The target is a PPC domain-containing protein from Reinekea sp.

Target sequence: QELHYGPVPIAMQSDFLASITGTHDADLYVRFSSSPSTTSYDCRPYNSGSLETCALTAPAGTSSAYVMVRGYSAQASDFELTLTYFPE

Starting antibody Fv, numbered sequentially along each chain: VH: QVQLQQSGPGLVKPSQTLSLTCAISGDSISGDNASWNWIRQSPSRGLEWLGRIYVGSSRWNDYALSVKSRITINPDTSKNQFSLQLNSVTPEDTAVYYCARRQNNGVPAFDIWGQGTLVTVSS VL: DIQMTQSPSSLSASVGDRVTITCRASQTIIIFLAWYQQKPGKAPKLLIYAADKLLSGVPSRFSGSGSGTDFTLTISSLQPEDFATYYCQQGRSLYTFGQGTKVEIK

The two are predicted to dock like this:
Amino acid sequence: QELHYGPVPIAMQSDFLASITGTHDADLYVRFSSSPSTTSYDCRPYNSGSLETCALTAPAGTSSAYVMVRGYSAQASDFELTLTYFPE
Amino acid sequence: QVQLQQSGPGLVKPSQTLSLTCAISGDSISGDNASWNWIRQSPSRGLEWLGRIYVGSSRWNDYALSVKSRITINPDTSKNQFSLQLNSVTPEDTAVYYCARRQNNGVPAFDIWGQGTLVTVSS
Amino acid sequence: DIQMTQSPSSLSASVGDRVTITCRASQTIIIFLAWYQQKPGKAPKLLIYAADKLLSGVPSRFSGSGSGTDFTLTISSLQPEDFATYYCQQGRSLYTFGQGTKVEIK
């Protein structure tokens, strides 16, 4: 299952932080300017554990970020997606 | 183990160009996981971030406003290195210069620093 | 530019004391705040990132708190090896550092 968020309006050249908590089998994907997929992303953490985090800086000419949370099991655990960013 | 090793001259004459190189081992400059930064430190101004380069799926720089007109940071991907050039230096550019890594994932801060290079700008 | 102001500029304390250092940003940086320790002749060393996250391997006597514009680094029981200068650094944009707080042993 894939949950898509965005576009999130962001200031170019500012930091963007996305994190998920509270899930065991959800993966985080972040991409600037267009929606991510399992093969197209700017950040996809591979670290195991209870916290997945993307800390990115938006390139010049970028005004939006897109986030995908992908759960594999039919009953993915509850998760909390936190986006910390500076809007345009 | 990620390490940053700096090289370059420690004495530069006024009006000339300060040039330093930072060699990366244990990580790749062209990966999507980090930005590569220069920071300097002097008694009068403290720690100053100078600029960064990102060499991931796209390539871009950001520079501190105070040096924007005089600074260039370039990668050398074949040598896994990045450089600092600061033009038209004055004695106020005398400082210890550091290169540093900032990760895109996990630890959003400068987690790995080079050893530092004292650069003196003097006649 | 986001200006970072540390207080105090220096302090003297005894081994075992609780030490508190503050950092204020000129505009909100939410949680994009890191703390570094620097000893003479050495590069800064990261202690805390994202305002309150302790880097692995850093002693638990170090802690960070705050959000928005006001942040605090606390050393719960000062040790002789904590004699150093401490810097905060904002991570919002065009990174800037505080001027430093020198911690001297009394």

Every structure and binding outcome described here is computed rather than measured.

## Candidate 1

VH Pro108→Val and VL Arg92→Trp replace residues that rest against target Ala55 and Phe86, respectively. Following these edits, the binder is predicted to bind far more weakly. No reliable pose emerges, so contacts cannot explain the loss. The starting design remains the incumbent, the best so far and the basis for the next candidate.

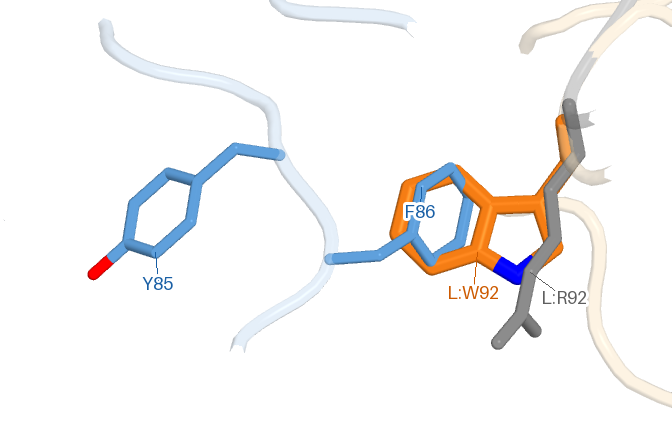
VL Arg92→Trp, laid onto the earlier pose near target Tyr85 and Phe86, with the old side chain gray, the new orange and the target blue. Here and below, any dashes link polar atoms that lie close in one sampled model; the description keeps to bonds found in a majority of the models.

## Candidate 2

VH Asp32→Asn changes a residue with no steady contact, and VL Ile30→Lys one that packs against target Thr84 and Phe86. The modelled complex is tighter, and this candidate becomes the incumbent.

VL Lys30 keeps that packing and adds a hydrogen bond to the backbone of target Tyr85, as suits a long hydrocarbon stem with a polar tip. VH Asn32 grazes target Tyr41 and Asp42, and VH Tyr54 and Ser57 gain hydrogen bonds to that aspartate. Removing a nearby negative charge may help, but neither edit is tested alone.

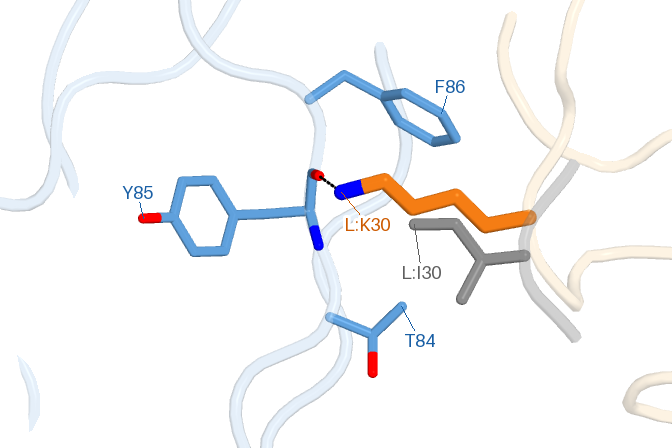
VL Ile30→Lys beside target Thr84, Tyr85 and Phe86.

## Candidate 3

VH Ser57→Val replaces a hydrogen-bond partner of target Tyr41 and Asp42. VL Arg92→Asn shortens a residue that lies against target Phe86 and pairs backbones with target Asp15. With both present, the hold is expected to loosen. VH Val57 packs against target Tyr41 but has no hydroxyl to bond with, a plausible cost. VL Asn92 still meets target Phe86 but loses the backbone pairing.

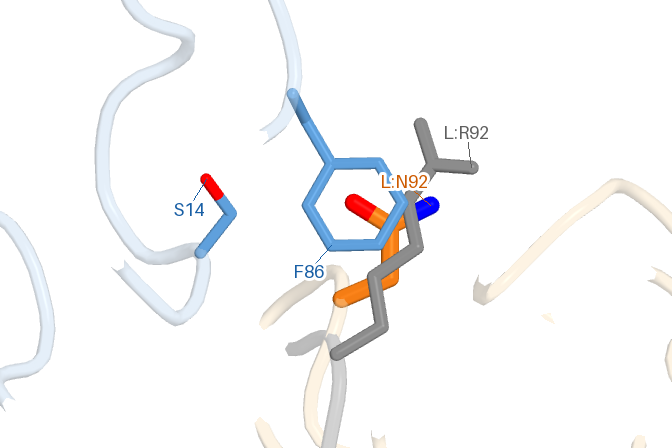
VL Arg92→Asn with target Ser14 and Phe86.

## Candidate 4

VH Arg52→Ile replaces a residue that packs and hydrogen-bonds with target Thr57, while VL Leu94→Trp enlarges one that grazes target Gln13. Carrying both, the binder is predicted to be about as strong as the incumbent, which stays. VH Ile52 has no steady contact, but VL Trp94 covers target Gln13 and Thr57 and pairs backbones with the former. Gain and loss may cancel.

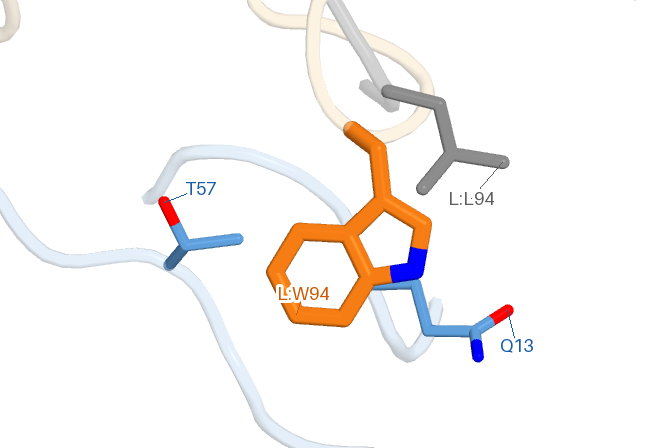
VL Leu94→Trp with target Gln13 and Thr57.

## Candidate 5

VL Ile29→Glu, at a residue just reaching target Phe86, accompanies VL Arg92→Ser, at the contact with target Asp15 and Phe86. Predicted binding drops. VL Ser92 keeps both contacts, but VL Glu29 lies close to target Asp15. Adding an acid while removing a positive charge probably makes this patch less welcoming to the aspartate.

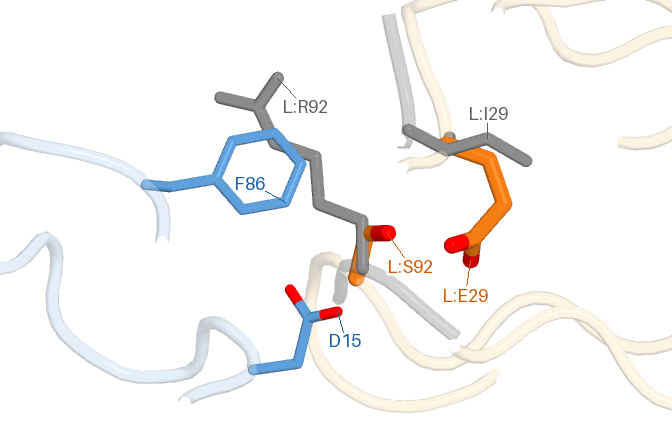
VL Arg92→Ser and Ile29→Glu near target Asp15 and Phe86.

## Candidate 6

VH Arg102→Lys alters the salt-bridge partner of target Asp15, and VH Pro108→Leu a light contact with target Ala55. After these edits, computed binding is weaker. VH Lys102 keeps the bridge and bonds to target Thr57, while VH Leu108 packs against target Leu17 and Ala55. Lost VL contacts with target Gln13, Asp15 and Thr84, or the loss of proline's stiffness, may outweigh these gains.

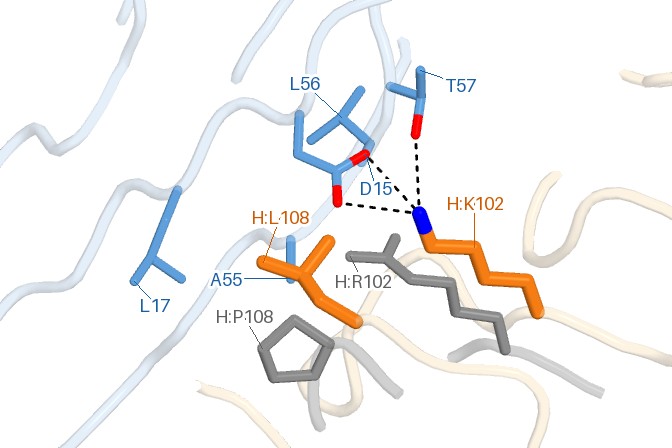
VH Arg102→Lys and Pro108→Leu among target Asp15, Leu17, Ala55, Leu56 and Thr57.

## Candidate 7

VH Gly106→Asp adds a side chain where CDR-H3 skims target Thr53, and VL Arg92→Tyr changes the partner of target Asp15 and Phe86. The predicted complex is far less tight than the incumbent's. VH Asp106 meets target Pro45 and Asn47, and VL Tyr92 retains both partners. However, VH Ser57 loses its bond to target Asp42, and VH Trp60 leaves target Thr57. A shifted fit or a more negative binder could be responsible.

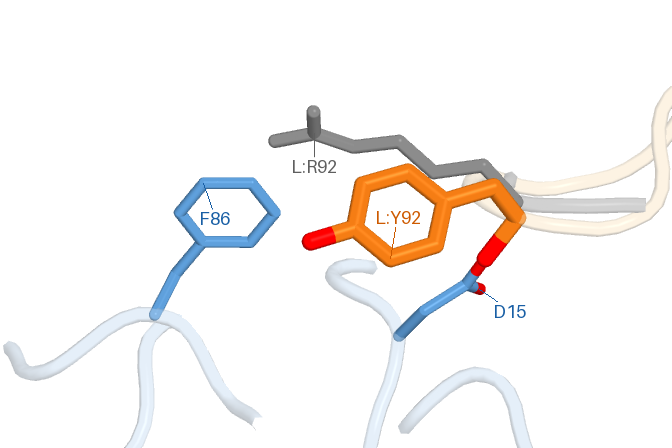
VL Arg92→Tyr near target Asp15 and Phe86, with the old binder laid onto the new pose.

## Candidate 8

VH Asn32→Asp restores the acid beside target Tyr41 and Asp42. VL Lys30→Leu replaces the residue spanning target Thr84, Tyr85 and Phe86. With these in place, the modelled grip loosens. VL Leu30 preserves the packing but cannot bond to the backbone of target Tyr85, and VH Ser57 loses its bond to target Asp42. This supports the reading of candidate 2, still without separating the positions.

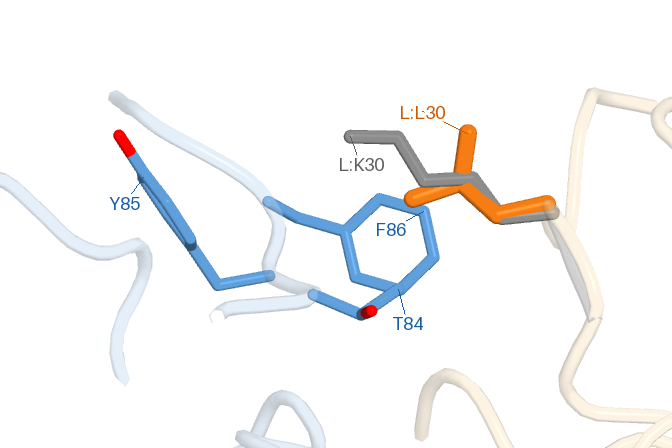
VL Lys30→Leu beside target Thr84, Tyr85 and Phe86.

## Candidate 9

VH Asn104→Lys changes a residue that pairs backbones with target Ala55 and rests on target Leu56. VL Gly91→Ile adds bulk at a faint contact with target Asp15. Carrying both, the binder is predicted to be much weaker, and it finds no dependable pose. Larger side chains may not fit where the backbones approach closely.

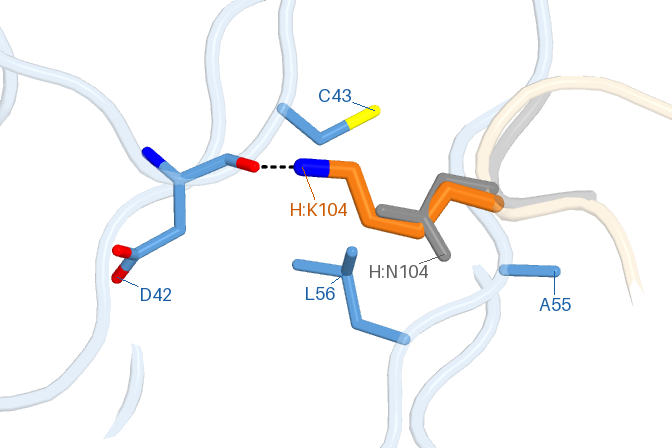
VH Asn104→Lys with target Asp42, Cys43, Ala55 and Leu56.

## Candidate 10

VL Arg92→Tyr, at target Asp15 and Phe86, now accompanies VL Ser93→Pro, which replaces a hydrogen-bond partner of the target Gln13 backbone. Modelled binding falls steeply. VL Tyr92 packs against target Ser14 and Phe86, and VL Pro93 against target Gln13 and Ser14, but both positions lose their hydrogen bonds. Proline lacks a donor and restricts the backbone, so it may misalign CDR-L3 with the target strand.

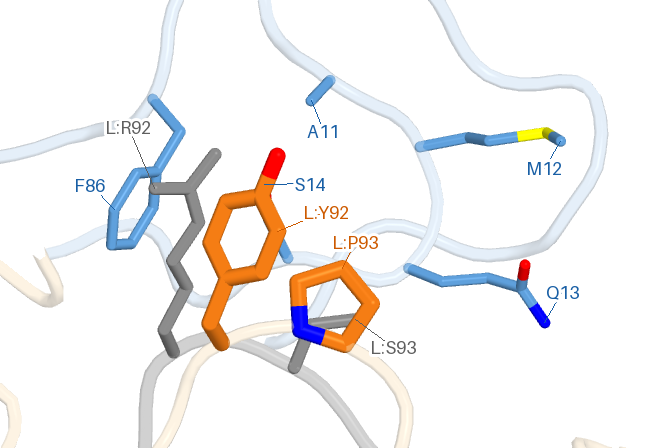
VL Arg92→Tyr and Ser93→Pro near target Gln13, Ser14 and Phe86.

## Candidate 11

VH Asn32→Ile alters a glancing contact with target Tyr41 and Asp42, and VH Arg52→Gly removes the side chain holding target Thr57. Following these edits, the binder is expected to bind more weakly. VH Ile32 packs against target Tyr41, while VH Gly52 makes no steady contact. Unlike in candidate 4, nothing new covers target Thr57, which may explain the difference.

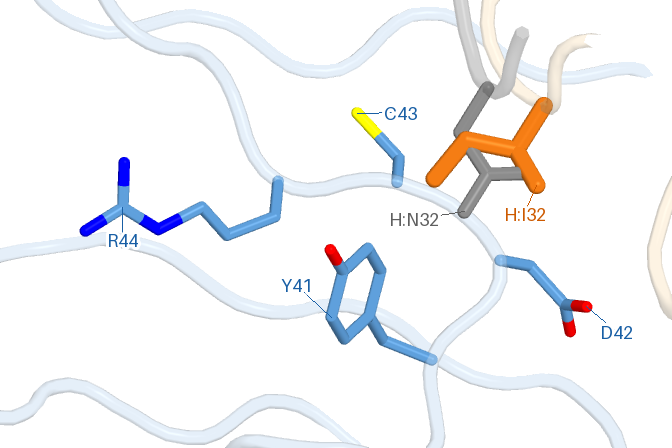
VH Asn32→Ile beside target Tyr41, Asp42, Cys43 and Arg44.

## Candidate 12

VL Lys30→Trp and VL Arg92→Phe replace two residues that touch target Phe86 and bond to the backbone of target Tyr85 and Asp15, respectively. The complex is predicted to be far looser than the incumbent's. No pose is trustworthy, so crowding by the rings and the loss of two positive charges are only possible causes.

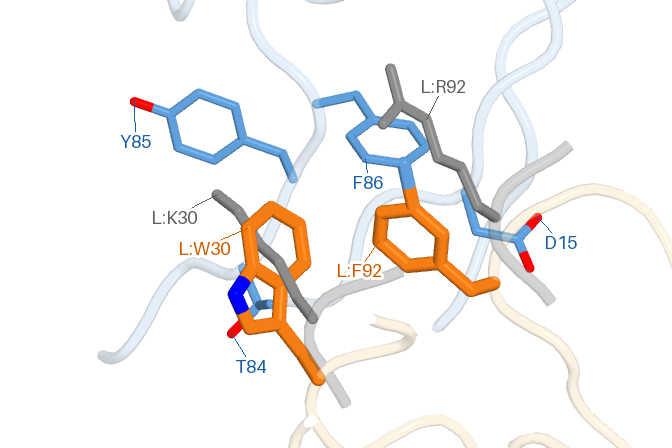
VL Arg92→Phe and Lys30→Trp with target Asp15, Thr84, Tyr85 and Phe86.

## Candidate 13

VH Arg52→Gln shortens the partner of target Thr57, and VH Asn105→Tyr enlarges a residue brushing target Pro45 and Thr53. With both present, the computed hold slackens. VH Tyr105 packs against target Pro45 and Asn47, but VH Gln52 scarcely reaches target Thr57, which VH Trp60 also leaves. The new packing apparently does not repay the loss at this threonine.

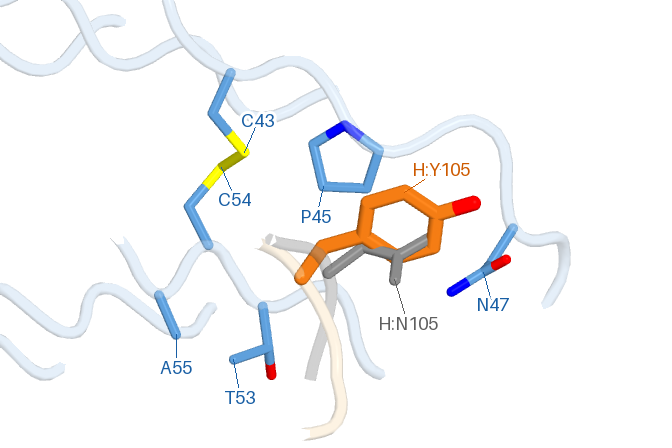
VH Asn105→Tyr near target Pro45, Asn47 and Thr53.

## Candidate 14

VH Arg102→Gln neutralizes the salt-bridge partner of target Asp15, and VL Ser93→Asn replaces a residue bonded to the target Gln13 backbone. So edited, the binder is predicted to differ little from the incumbent, which is kept. Both interactions vanish, leaving faint contacts with target Thr57 and Gln13. The bridge seems dispensable here, although new bonds from VH Arg52 and Asp62 to the target backbone may compensate.

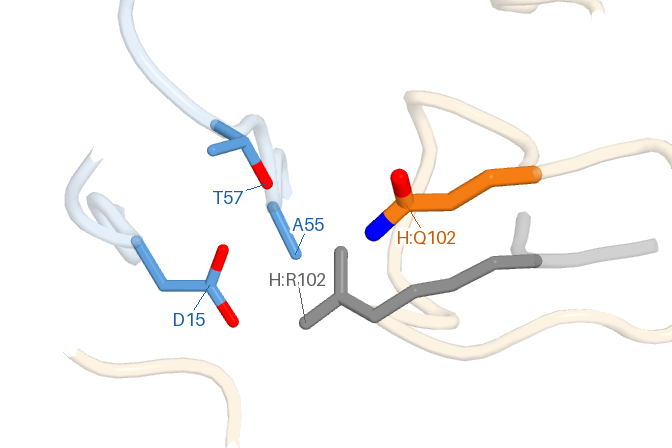
VH Arg102→Gln with target Asp15, Ala55 and Thr57.

## Candidate 15

VH Pro108→Phe, at the light contact with target Ala55, joins VL Arg92→Tyr, at target Asp15 and Phe86. Predicted binding drops sharply. There is no credible pose to interpret, but the result echoes candidate 1, which edits the same positions.

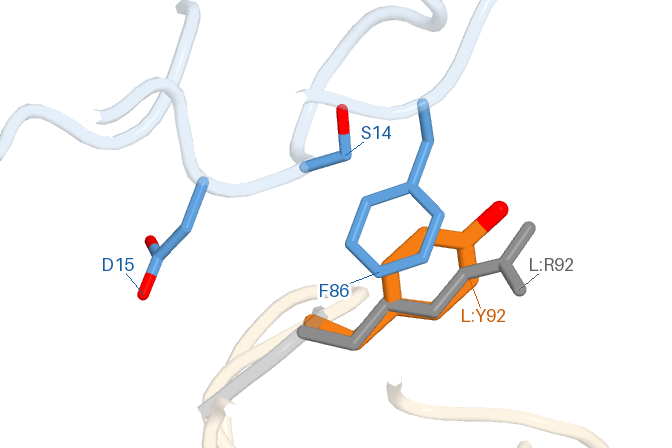
VL Arg92→Tyr with target Ser14, Asp15 and Phe86.

## Candidate 16

VH Val107→Ile lengthens a residue without steady contact. VL Phe32→Val removes a ring lying against target Asp15, Leu17, Thr84 and Phe86. Following these edits, the binder is predicted to bind more strongly and becomes the incumbent.

VL Val32 keeps only target Asp15 and Phe86, and VH Ile107 grazes target Ala55. Elsewhere, VH Trp60 trades target Thr57 for target Phe32 and Asp42, and VH Arg52 moves its bond to the backbone of target Thr57. The smaller VL side chain may let the interface settle differently, though either edit could be responsible.

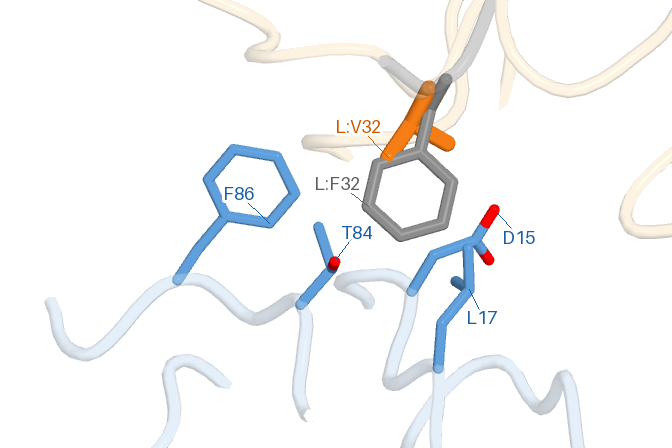
VL Phe32→Val among target Asp15, Leu17, Thr84 and Phe86.

## Candidate 17

VH Ser58→Asp puts an acid at a slight contact with target Asp42. VL Tyr95→Ser trims a residue that packs and hydrogen-bonds with target Thr57. With both present, the hold is expected to loosen greatly. Neither new residue makes steady contact, and VH Trp60 leaves target Phe32. Serine is probably too short to replace tyrosine, and the added acid may be repelled by target Asp42.

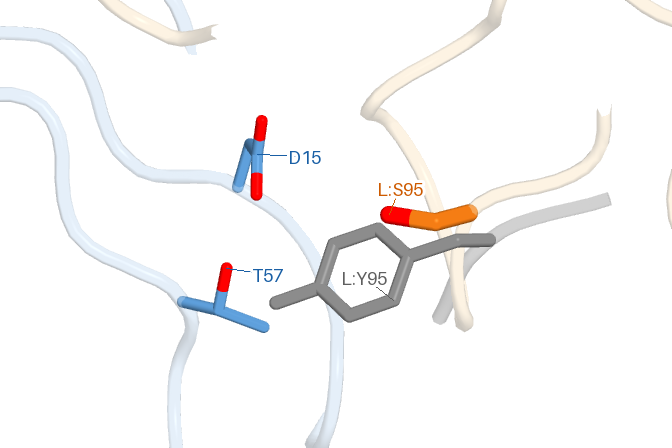
VL Tyr95→Ser with target Asp15 and Thr57.

## What the target wants

The best design overall is candidate 16: VH: QVQLQQSGPGLVKPSQTLSLTCAISGDSISGNNASWNWIRQSPSRGLEWLGRIYVGSSRWNDYALSVKSRITINPDTSKNQFSLQLNSVTPEDTAVYYCARRQNNGIPAFDIWGQGTLVTVSS VL: DIQMTQSPSSLSASVGDRVTITCRASQTIKIVLAWYQQKPGKAPKLLIYAADKLLSGVPSRFSGSGSGTDFTLTISSLQPEDFATYYCQQGRSLYTFGQGTKVEIK

It carries VH Asp32→Asn, VH Val107→Ile, VL Ile30→Lys and VL Phe32→Val. It is predicted to bind far better than the starting design, with moderate confidence in the modelled interface.

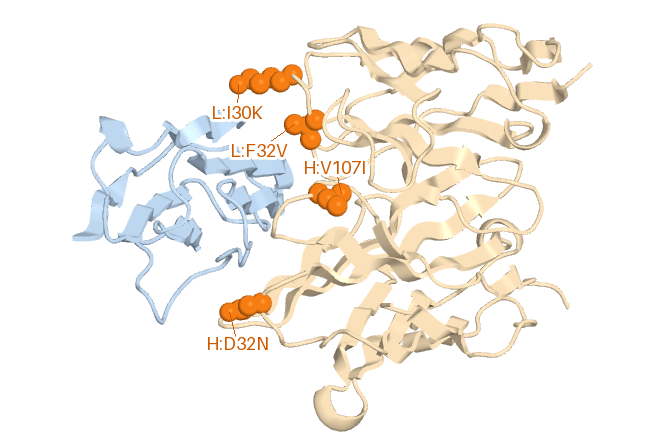
The final complex, with the target pale blue, the binder pale orange and side chains that differ from the start as orange spheres.

Because the edits come in pairs, preferences at single positions are inferences. Around target Phe86, the predictions favor long, positively charged side chains at VL 30 and 92, with a compact valine at VL 32. At target Thr57, they favor residues that both pack and hydrogen-bond, VH Arg52 and VL Tyr95, although VL Trp94 may offset losing the arginine.

Near target Tyr41 and Asp42, they favor neutral polar groups at VH Asn32, Tyr54 and Ser57, with VH Trp60 packing alongside. VH Asn104 and VL Gly91 and Leu94 pair backbones with the target strands, and VH Pro108 fits against target Leu17 and Ala55. The VH Arg102 salt bridge appears less essential.

The predictions disfavor new acids near target Asp15 or Asp42, and candidates that disturb the glycines or proline of the CDR3 loops. Every candidate that replaces VL Arg92 is predicted to bind more weakly, most severely when the replacement is aromatic.